Reading a Nanobody Interface on the Fluorescence Recovery Protein

The target is the fluorescence recovery protein from Pseudomonadota, possibly a single domain of it.

Target sequence: MHDLKWSAAEKKLAHHVFEAALTTELAEIMADFKARAAAITQPQEIWPLQEYLARKQREIDRKYDYRYSQLLFVFGQLIREERVQEAQLAGLSEEKLGYIRRSASL
Starting nanobody, numbered sequentially along the chain shown: EVQLVESGGGLVQPGGSLRLSCAASGFTSDYYAMAWFRQAPGKEREGVSGINAAYGKTYYADSVKGRFTISSDNAKNTVYLQMNSLRPEDTAVYYCARGLLSGKYVLDEESYDYWGKGTLVTVSS

Here is the predicted structure of the unmutated complex.
């Protein structure tokens, strides 16, 4: 379906926006983990925290998919989650931005 | 100029071990995936093992779990594949590949922009 061509400039922009979003989300997970770990007072509270981290890792693995055929859907999801603003992707073609907008409205 | 150079292939008897190396140069991203693929004669190229550099998660094809170990040395921009308990069916040309992060799709050939030329591994009695 999405056999769109990606110029070198578009690849560089996509790479940058994707890496920035991933970096921020990993930092948020780390900060939340630290807060949760500091709040533990009983040994049995460790296991729910372990499950929290496992769930976050699965979410990251599923969401951050840098295959060009999937990237428009990835950016759509990141916009829905307010991790990326459409303005950050302004260097992409209007055709690509159209697909991203449709994906973001789902 | 970006390059991936594999080394460490060779002839080994069943049950033996080999260690493959893939040296990467010319890349500037801190967030990448690297993987080993293999292609036996007459077969499709398949993913063997990969590593996500963002948080060090490793991935293995079911056929090699417990026998192969992927690791990285970021100071040397090199990824290794330690292959133990080798079997005749492991005979193939092994390719190193590198791309941006692809999460659980690290063993999918479509995740990779850059490929090495391959190194031959022959497991034969």

The structures and binding effects described here alike come from computation; none was measured, and none should be taken as an experimental finding.

The first step tested L101V. If I had to sum up L101V in a word, it would be neutral, on the model's prediction. Leu101, in the binder's CDR3, had packed against the target's Leu22 and shared a backbone-to-backbone hydrogen bond with Tyr66. Val101 kept the Leu22 contact but lost the hydrogen bond. Valine is slightly smaller yet still greasy, which probably explains why it could stand in for leucine. The starting design remained the parent.

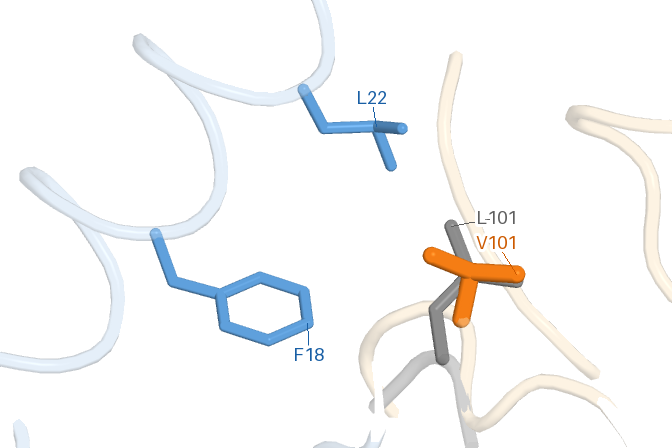
Close-up of L101V, with the old side chain gray, the new one orange and the target's Phe18 and Leu22 blue. Only one of the repeated predictions is pictured each time, with dashes for its possible hydrogen bonds; the description keeps to bonds found in a majority of the models.

Next came Y55W, in CDR2. The binder bearing Y55W was predicted to engage the target far more tightly than the parent did. Tyr55 had packed on the target's Gln57 and Ile60 and hydrogen-bonded to Asp61. Trp55 packed on all three, though without that hydrogen bond, and the binder's Glu110 newly touched Ser69. The likeliest reason is the broader aromatic surface of tryptophan. Y55W was carried forward.

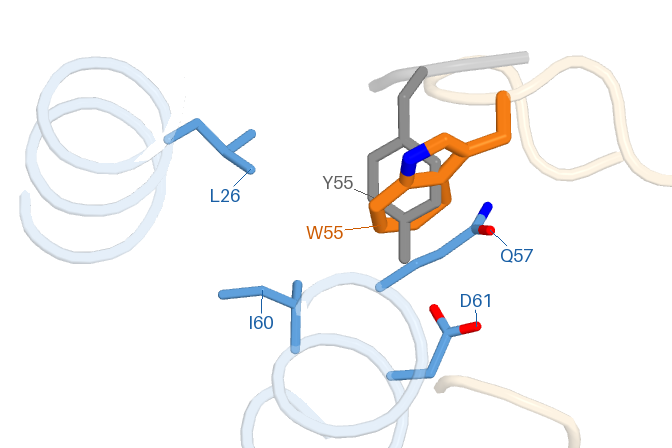
Close-up of Y55W beside target residues Leu26, Gln57, Ile60 and Asp61.

The third step paired L100F with S111A, both in CDR3. The predicted verdict on the pair was reduced binding. Leu100 had packed on the target's His15, Phe18 and Tyr66; Phe100 kept His15 and Tyr66 but exchanged Phe18 for Glu19. At position 111, serine and alanine alike only grazed Tyr66 and Arg67. Trading a greasy neighbor for a charged one may have hurt, but the two mutations were not separated. The parent stood.

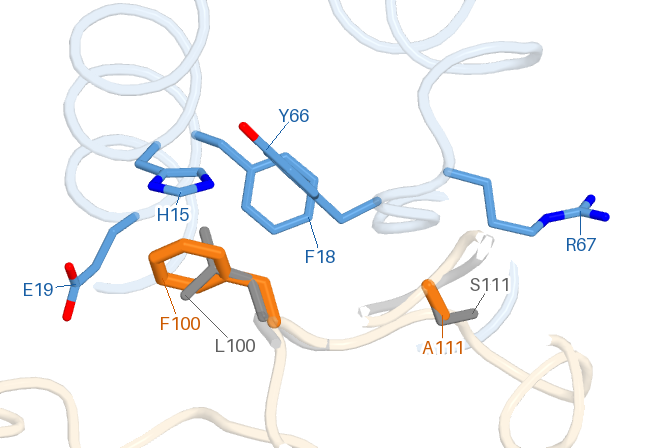
Close-up of L100F and S111A, with target residues His15, Phe18, Glu19, Tyr66 and Arg67.

S29E in CDR1 was then combined with Y114S in CDR3. The double variant, modelled in complex with the target, was seemingly a far weaker binder. Ser29 had hydrogen-bonded to the target's Glu19, whereas Glu29 turned to His15. Tyr114's light touch on His15 vanished with serine. Lys57 gained a salt bridge with Asp61, but Leu101 lost its backbone hydrogen bond with Tyr66, and the binder's Asp30 now sat near Glu19. Crowding negative charges around Glu19 was probably unfavorable, though either mutation could have done the damage. The pair was dropped.

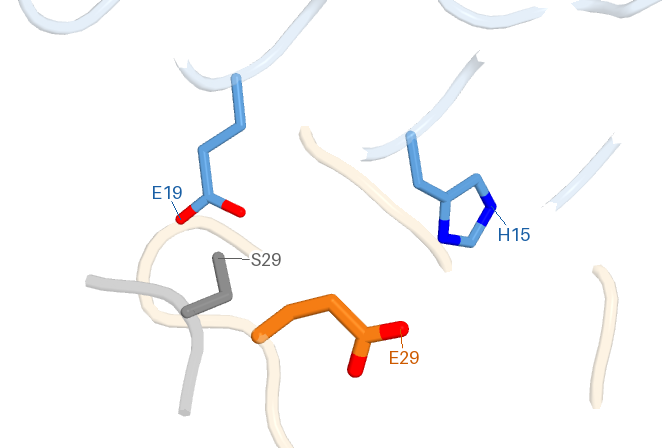
Close-up of S29E, with target residues His15 and Glu19.

Y114R tested position 114 alone. If I had to sum up Y114R in a word, it would be worse, again as a prediction. Arg114 made no steady contact where Tyr114 had lightly touched the target's His15. Nearby, Asp113 gave up hydrogen bonds to His15 and Tyr68 for one to Tyr66, and Tyr31 lost its packing on Leu22. Arginine has no aromatic ring to offer His15, which may be why it served less well. Tyrosine stayed.

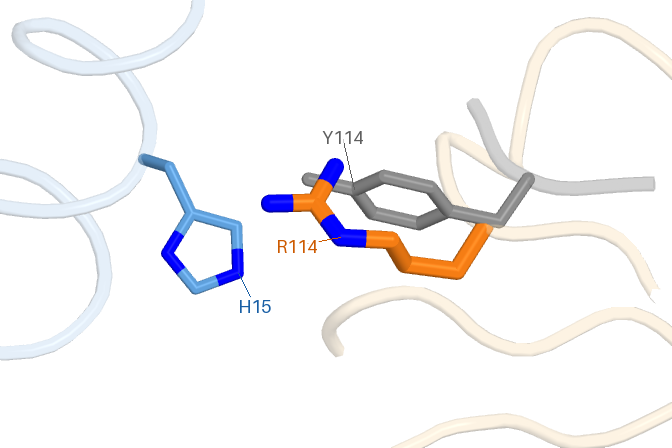
Close-up of Y114R near the target's His15.

The sixth step was S102R, in CDR3. The binder bearing S102R was predicted to engage the target more tightly than the parent did. Ser102 had merely brushed the stretch from Tyr64 to Arg67, while the side chain of Arg102 hydrogen-bonded to the backbone of Tyr66. The binder's Ser111 also came to pack on Arg67 and Tyr68 and to hydrogen-bond to Tyr68's backbone, at the cost of Glu110's packing on Ser69. Arginine's long, polar side chain plausibly reached a partner that serine could not. S102R joined the parent.

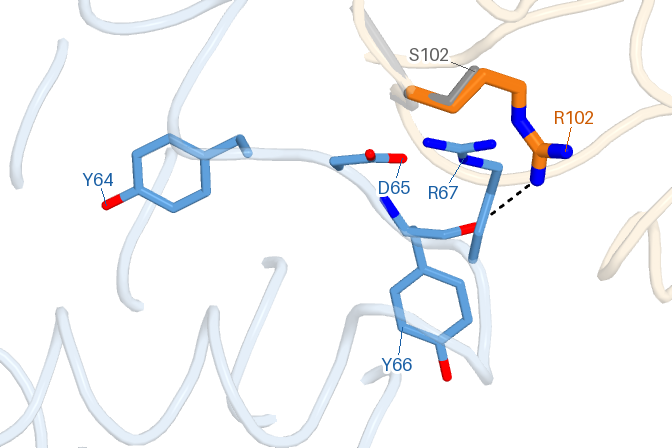
Close-up of S102R, with target residues Tyr64, Asp65, Tyr66 and Arg67.

G103S and E110Y, both in CDR3, were tried together. The predicted verdict on them was strongly reduced binding. Gly103 had lain lightly against the target's Asp61 and Tyr64. Glu110 had packed on Arg67 and hydrogen-bonded to Ser69, through both its side chain and its backbone. The model could not place the variant reliably, so its new contacts cannot be read. Tyrosine lacks the negative charge that suits Arg67, a probable handicap, but the share owed to G103S is unknown. Neither mutation was kept.

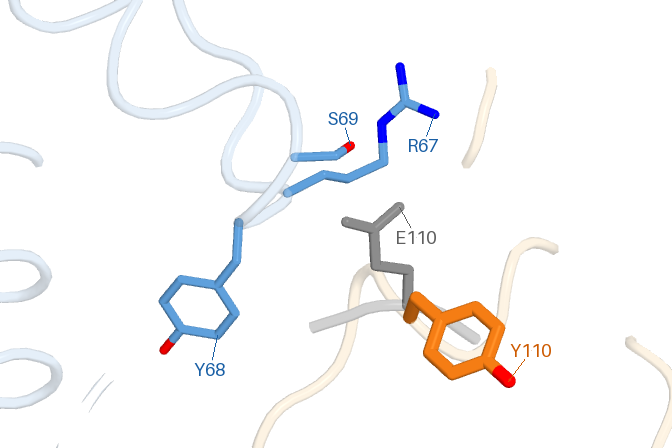
Close-up of E110Y, laid onto the earlier design's pose, with target residues Arg67, Tyr68 and Ser69.

S111G followed. The S111G variant, modelled in complex with the target, was seemingly a weaker binder. Ser111 had packed on the target's Arg67 and Tyr68 and hydrogen-bonded to Tyr68's backbone; Gly111 only skimmed Tyr66 and Tyr68. Trp55 lost its packing on Ile60 and Asp61, and Leu101 moved from Leu22 to Tyr66. A new salt bridge from Arg102 to Asp61 did not make up the difference. Glycine has no side chain with which to replace serine's hydrogen bond, the simplest explanation. Serine was retained.

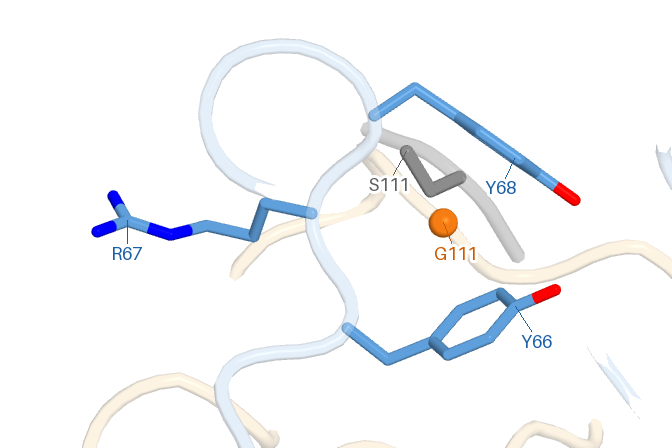
Close-up of S111G, with target residues Tyr66, Arg67 and Tyr68.

The ninth step joined A53S and A54L, neighbors in CDR2. If I had to sum up the pair in a word, it would be better, by prediction. Neither alanine had touched the target steadily, and Ser53 did not either, but Leu54 packed on the target's Leu26. That greasy-on-greasy contact is the likely source of the gain, although the two mutations were never tested apart. Both entered the parent.

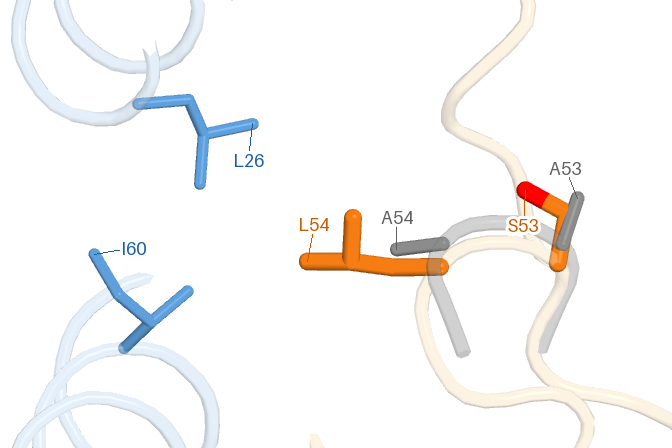
Close-up of A53S and A54L, with target residues Leu26 and Ile60.

L54R was next combined with L101I. The binder bearing both was predicted to engage the target far less tightly than the parent did. Leu54 had packed on the target's Leu26; Leu101 had packed on Leu22 and shared a backbone hydrogen bond with Tyr66. No dependable placement emerged for the variant, so what replaced these contacts is unclear. Putting a charged arginine where leucine had met leucine was probably costly, but L101I could have contributed. The parent was unchanged.

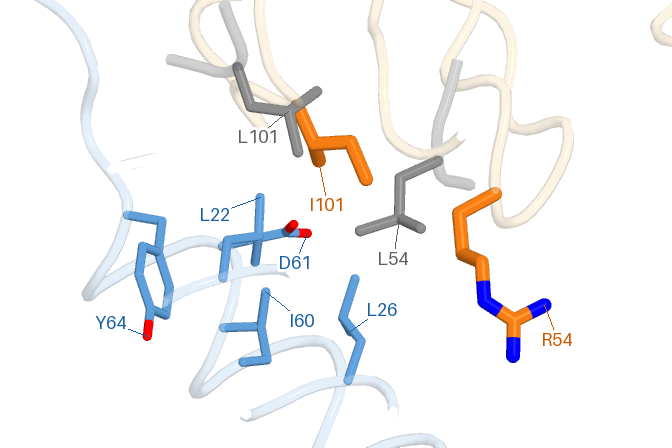
Close-up of L54R and L101I, with target residues Leu22, Leu26, Ile60, Asp61 and Tyr64.

W55L returned to position 55. The predicted verdict on W55L was unchanged binding. Trp55 had packed on the target's Gln57, Ile60 and Asp61 and, in this parent, also hydrogen-bonded to Asp61. Leu55 kept only the packing on Gln57 and Asp61, and Glu110 lost its hydrogen bond to Tyr68's backbone. The contacts would suggest a loss, so they do not explain the result. Tryptophan remained in the parent.

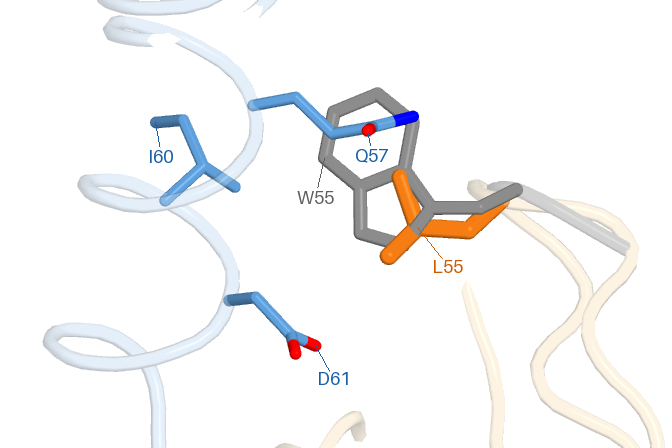
Close-up of W55L, with target residues Gln57, Ile60 and Asp61.

The twelfth step put E110R and D113Y together in CDR3. The double variant, modelled in complex with the target, was seemingly a far weaker binder. Glu110 had packed on the target's Arg67 and hydrogen-bonded to Ser69 and to the backbone of Tyr68 and Ser69. Asp113 had formed a salt bridge with Lys11, hydrogen bonds to His15 and Tyr68, and packing on Tyr68. The variant's own pose was too uncertain to interpret. Removing two negative charges that faced Arg67 and Lys11 is a plausible cause, with the blame undivided. Both acids stayed.

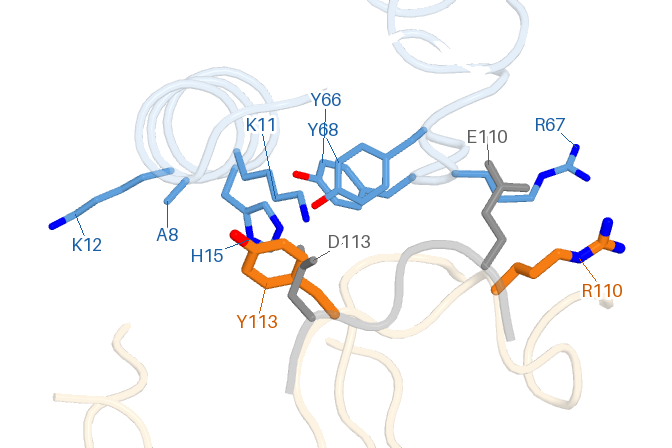
Close-up of E110R and D113Y, with target residues Ala8, Lys11, Lys12, His15, Tyr66, Arg67 and Tyr68.

Y31F, in CDR1, removed a single hydroxyl. If I had to sum up Y31F in a word, it would be neutral, as predicted. Tyr31 had packed on the target's Leu22 and Leu26, and Phe31 did the same. The aromatic ring seemingly did the work here, since the hydroxyl had made no recorded hydrogen bond to the target. The parent kept its tyrosine.

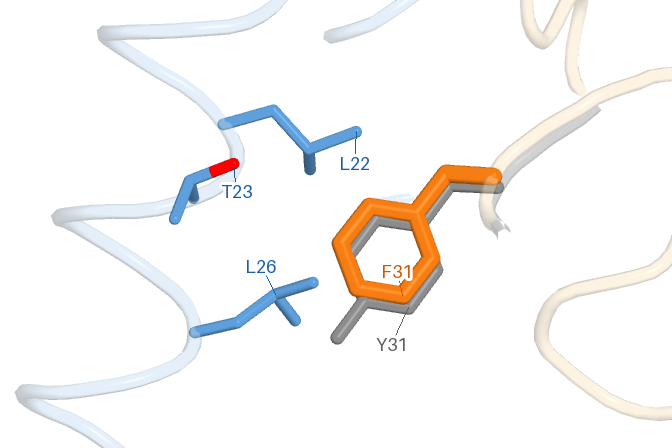
Close-up of Y31F, with target residues Leu22, Thr23 and Leu26.

L100I and G103W were then made together. The binder bearing them was predicted to engage the target far less tightly than the parent did. Ile100 preserved all of Leu100's packing, on the target's His15, Phe18, Glu19 and Tyr66. Trp103 gained packing on Leu22, Ile60 and Asp61, but Tyr31 lost Leu22, and Trp55 lost Ile60 and its hydrogen bond to Asp61. The bulky newcomer may have displaced its neighbors from those same residues, though L100I was not cleared by a separate test. The pair was rejected.

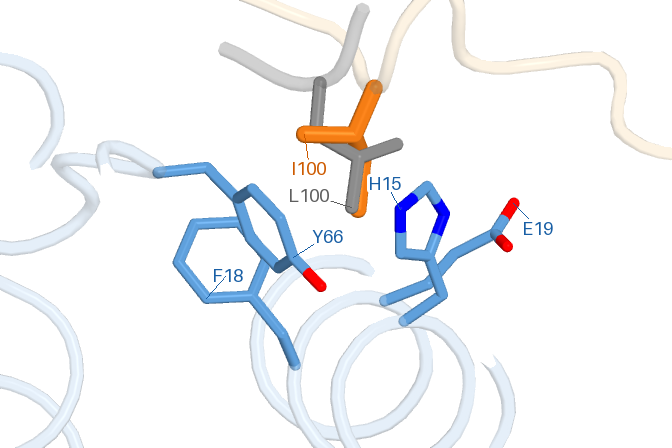
Close-up of L100I, with target residues His15, Phe18, Glu19 and Tyr66.

S111F tried a large ring at position 111. The predicted verdict on S111F was strongly reduced binding. Phe111 packed widely, on the target's Trp6, Tyr66, Arg67, Tyr68 and Leu71, but gave up Ser111's hydrogen bond to Tyr68's backbone. Asp113 lost its hydrogen bonds to His15 and Tyr68, and Leu100 its packing on Glu19. The added greasy surface probably did not repay the lost polar contacts. Serine held its place.

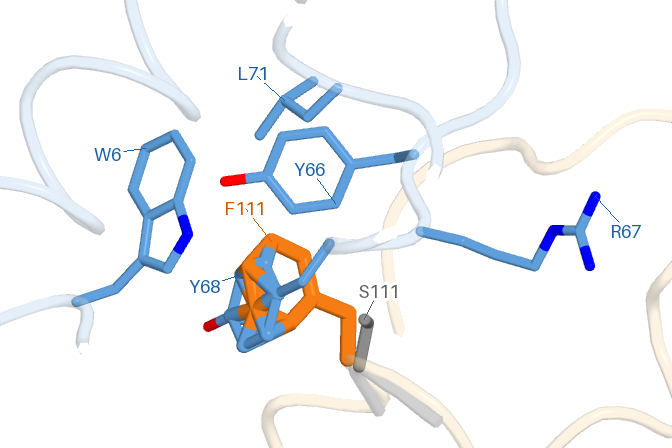
Close-up of S111F, with target residues Trp6, Tyr66, Arg67, Tyr68 and Leu71.

G103S reappeared, this time with S111D. The double variant, modelled in complex with the target, was seemingly a far weaker binder. Ser103 packed on the target's Asp61. Asp111 kept the hydrogen bond to Tyr68's backbone and the packing on Tyr68, but not that on Arg67. Tyr31 gained Glu19 and Thr23, while Leu100 lost Phe18 and Glu19, and Leu101 lost Leu22. Lost greasy packing may account for part of the drop, but its size and its source remain open. The parent went on unaltered.

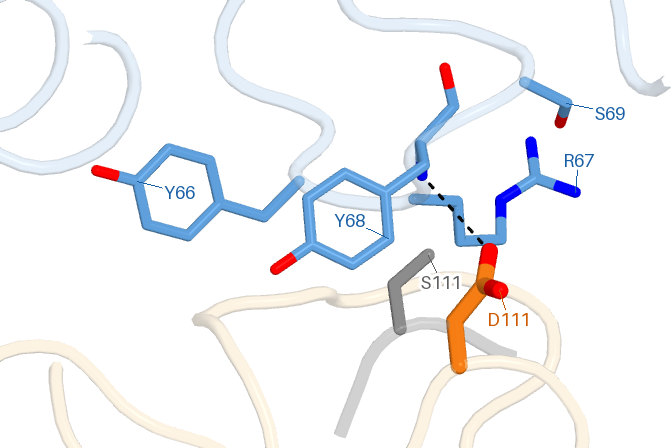
Close-up of S111D, with target residues Tyr66, Arg67, Tyr68 and Ser69.

K57Y, in CDR2, came next. If I had to sum up K57Y in a word, it would be neutral, in the model's estimate. Lys57 had no steady contact in this parent, although in the starting design it had formed a salt bridge with the target's Asp61. Tyr57 hydrogen-bonded to Gln57, evidently without a predicted net benefit. Lysine was left in place.

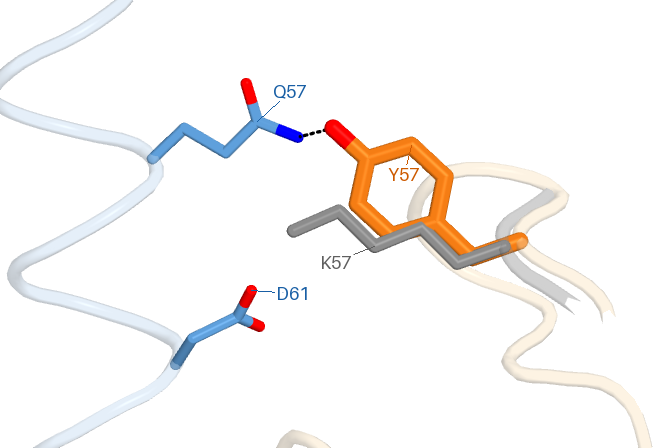
Close-up of K57Y, with target residues Gln57 and Asp61.

The best design overall was therefore the parent that emerged from the ninth step, carrying A53S, A54L, Y55W and S102R. It was predicted to bind far better than the starting nanobody.

Final nanobody sequence: EVQLVESGGGLVQPGGSLRLSCAASGFTSDYYAMAWFRQAPGKEREGVSGINSLWGKTYYADSVKGRFTISSDNAKNTVYLQMNSLRPEDTAVYYCARGLLRGKYVLDEESYDYWGKGTLVTVSS

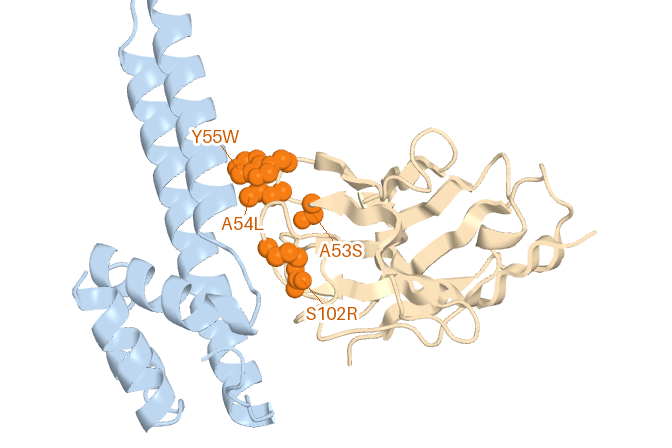
The whole final complex, with the target pale blue, the binder pale orange and the side chains that differ from the start shown as orange spheres.

Taken together, the predictions favor a binder that meets this target with greasy side chains on one side and polar, mostly acidic ones on the other. Toward the target's Leu22, Leu26 and Ile60, they favor an aromatic residue at 31, leucine at 54 and a large side chain at 55, where tryptophan surpassed tyrosine but leucine later matched tryptophan. Leucine suits 100 and 101; valine was tolerated at 101, while the other replacements at these two positions were tested only within losing pairs.

Toward Lys11 and the stretch from Tyr66 to Ser69, the predictions favor arginine at 102, glutamate at 110, serine at 111, aspartate at 113 and tyrosine at 114. Serine at 111 looks particularly exacting: glycine and phenylalanine each lost ground alone, and alanine and aspartate did so in pairs. Position 57 appears permissive.

What to avoid is a charge against Leu26, the loss of the acids facing Arg67 and Lys11, and extra negative charge near Glu19, although each of these warnings rests on paired mutations. Replacing Gly103 also looks risky, but it too was never tested alone.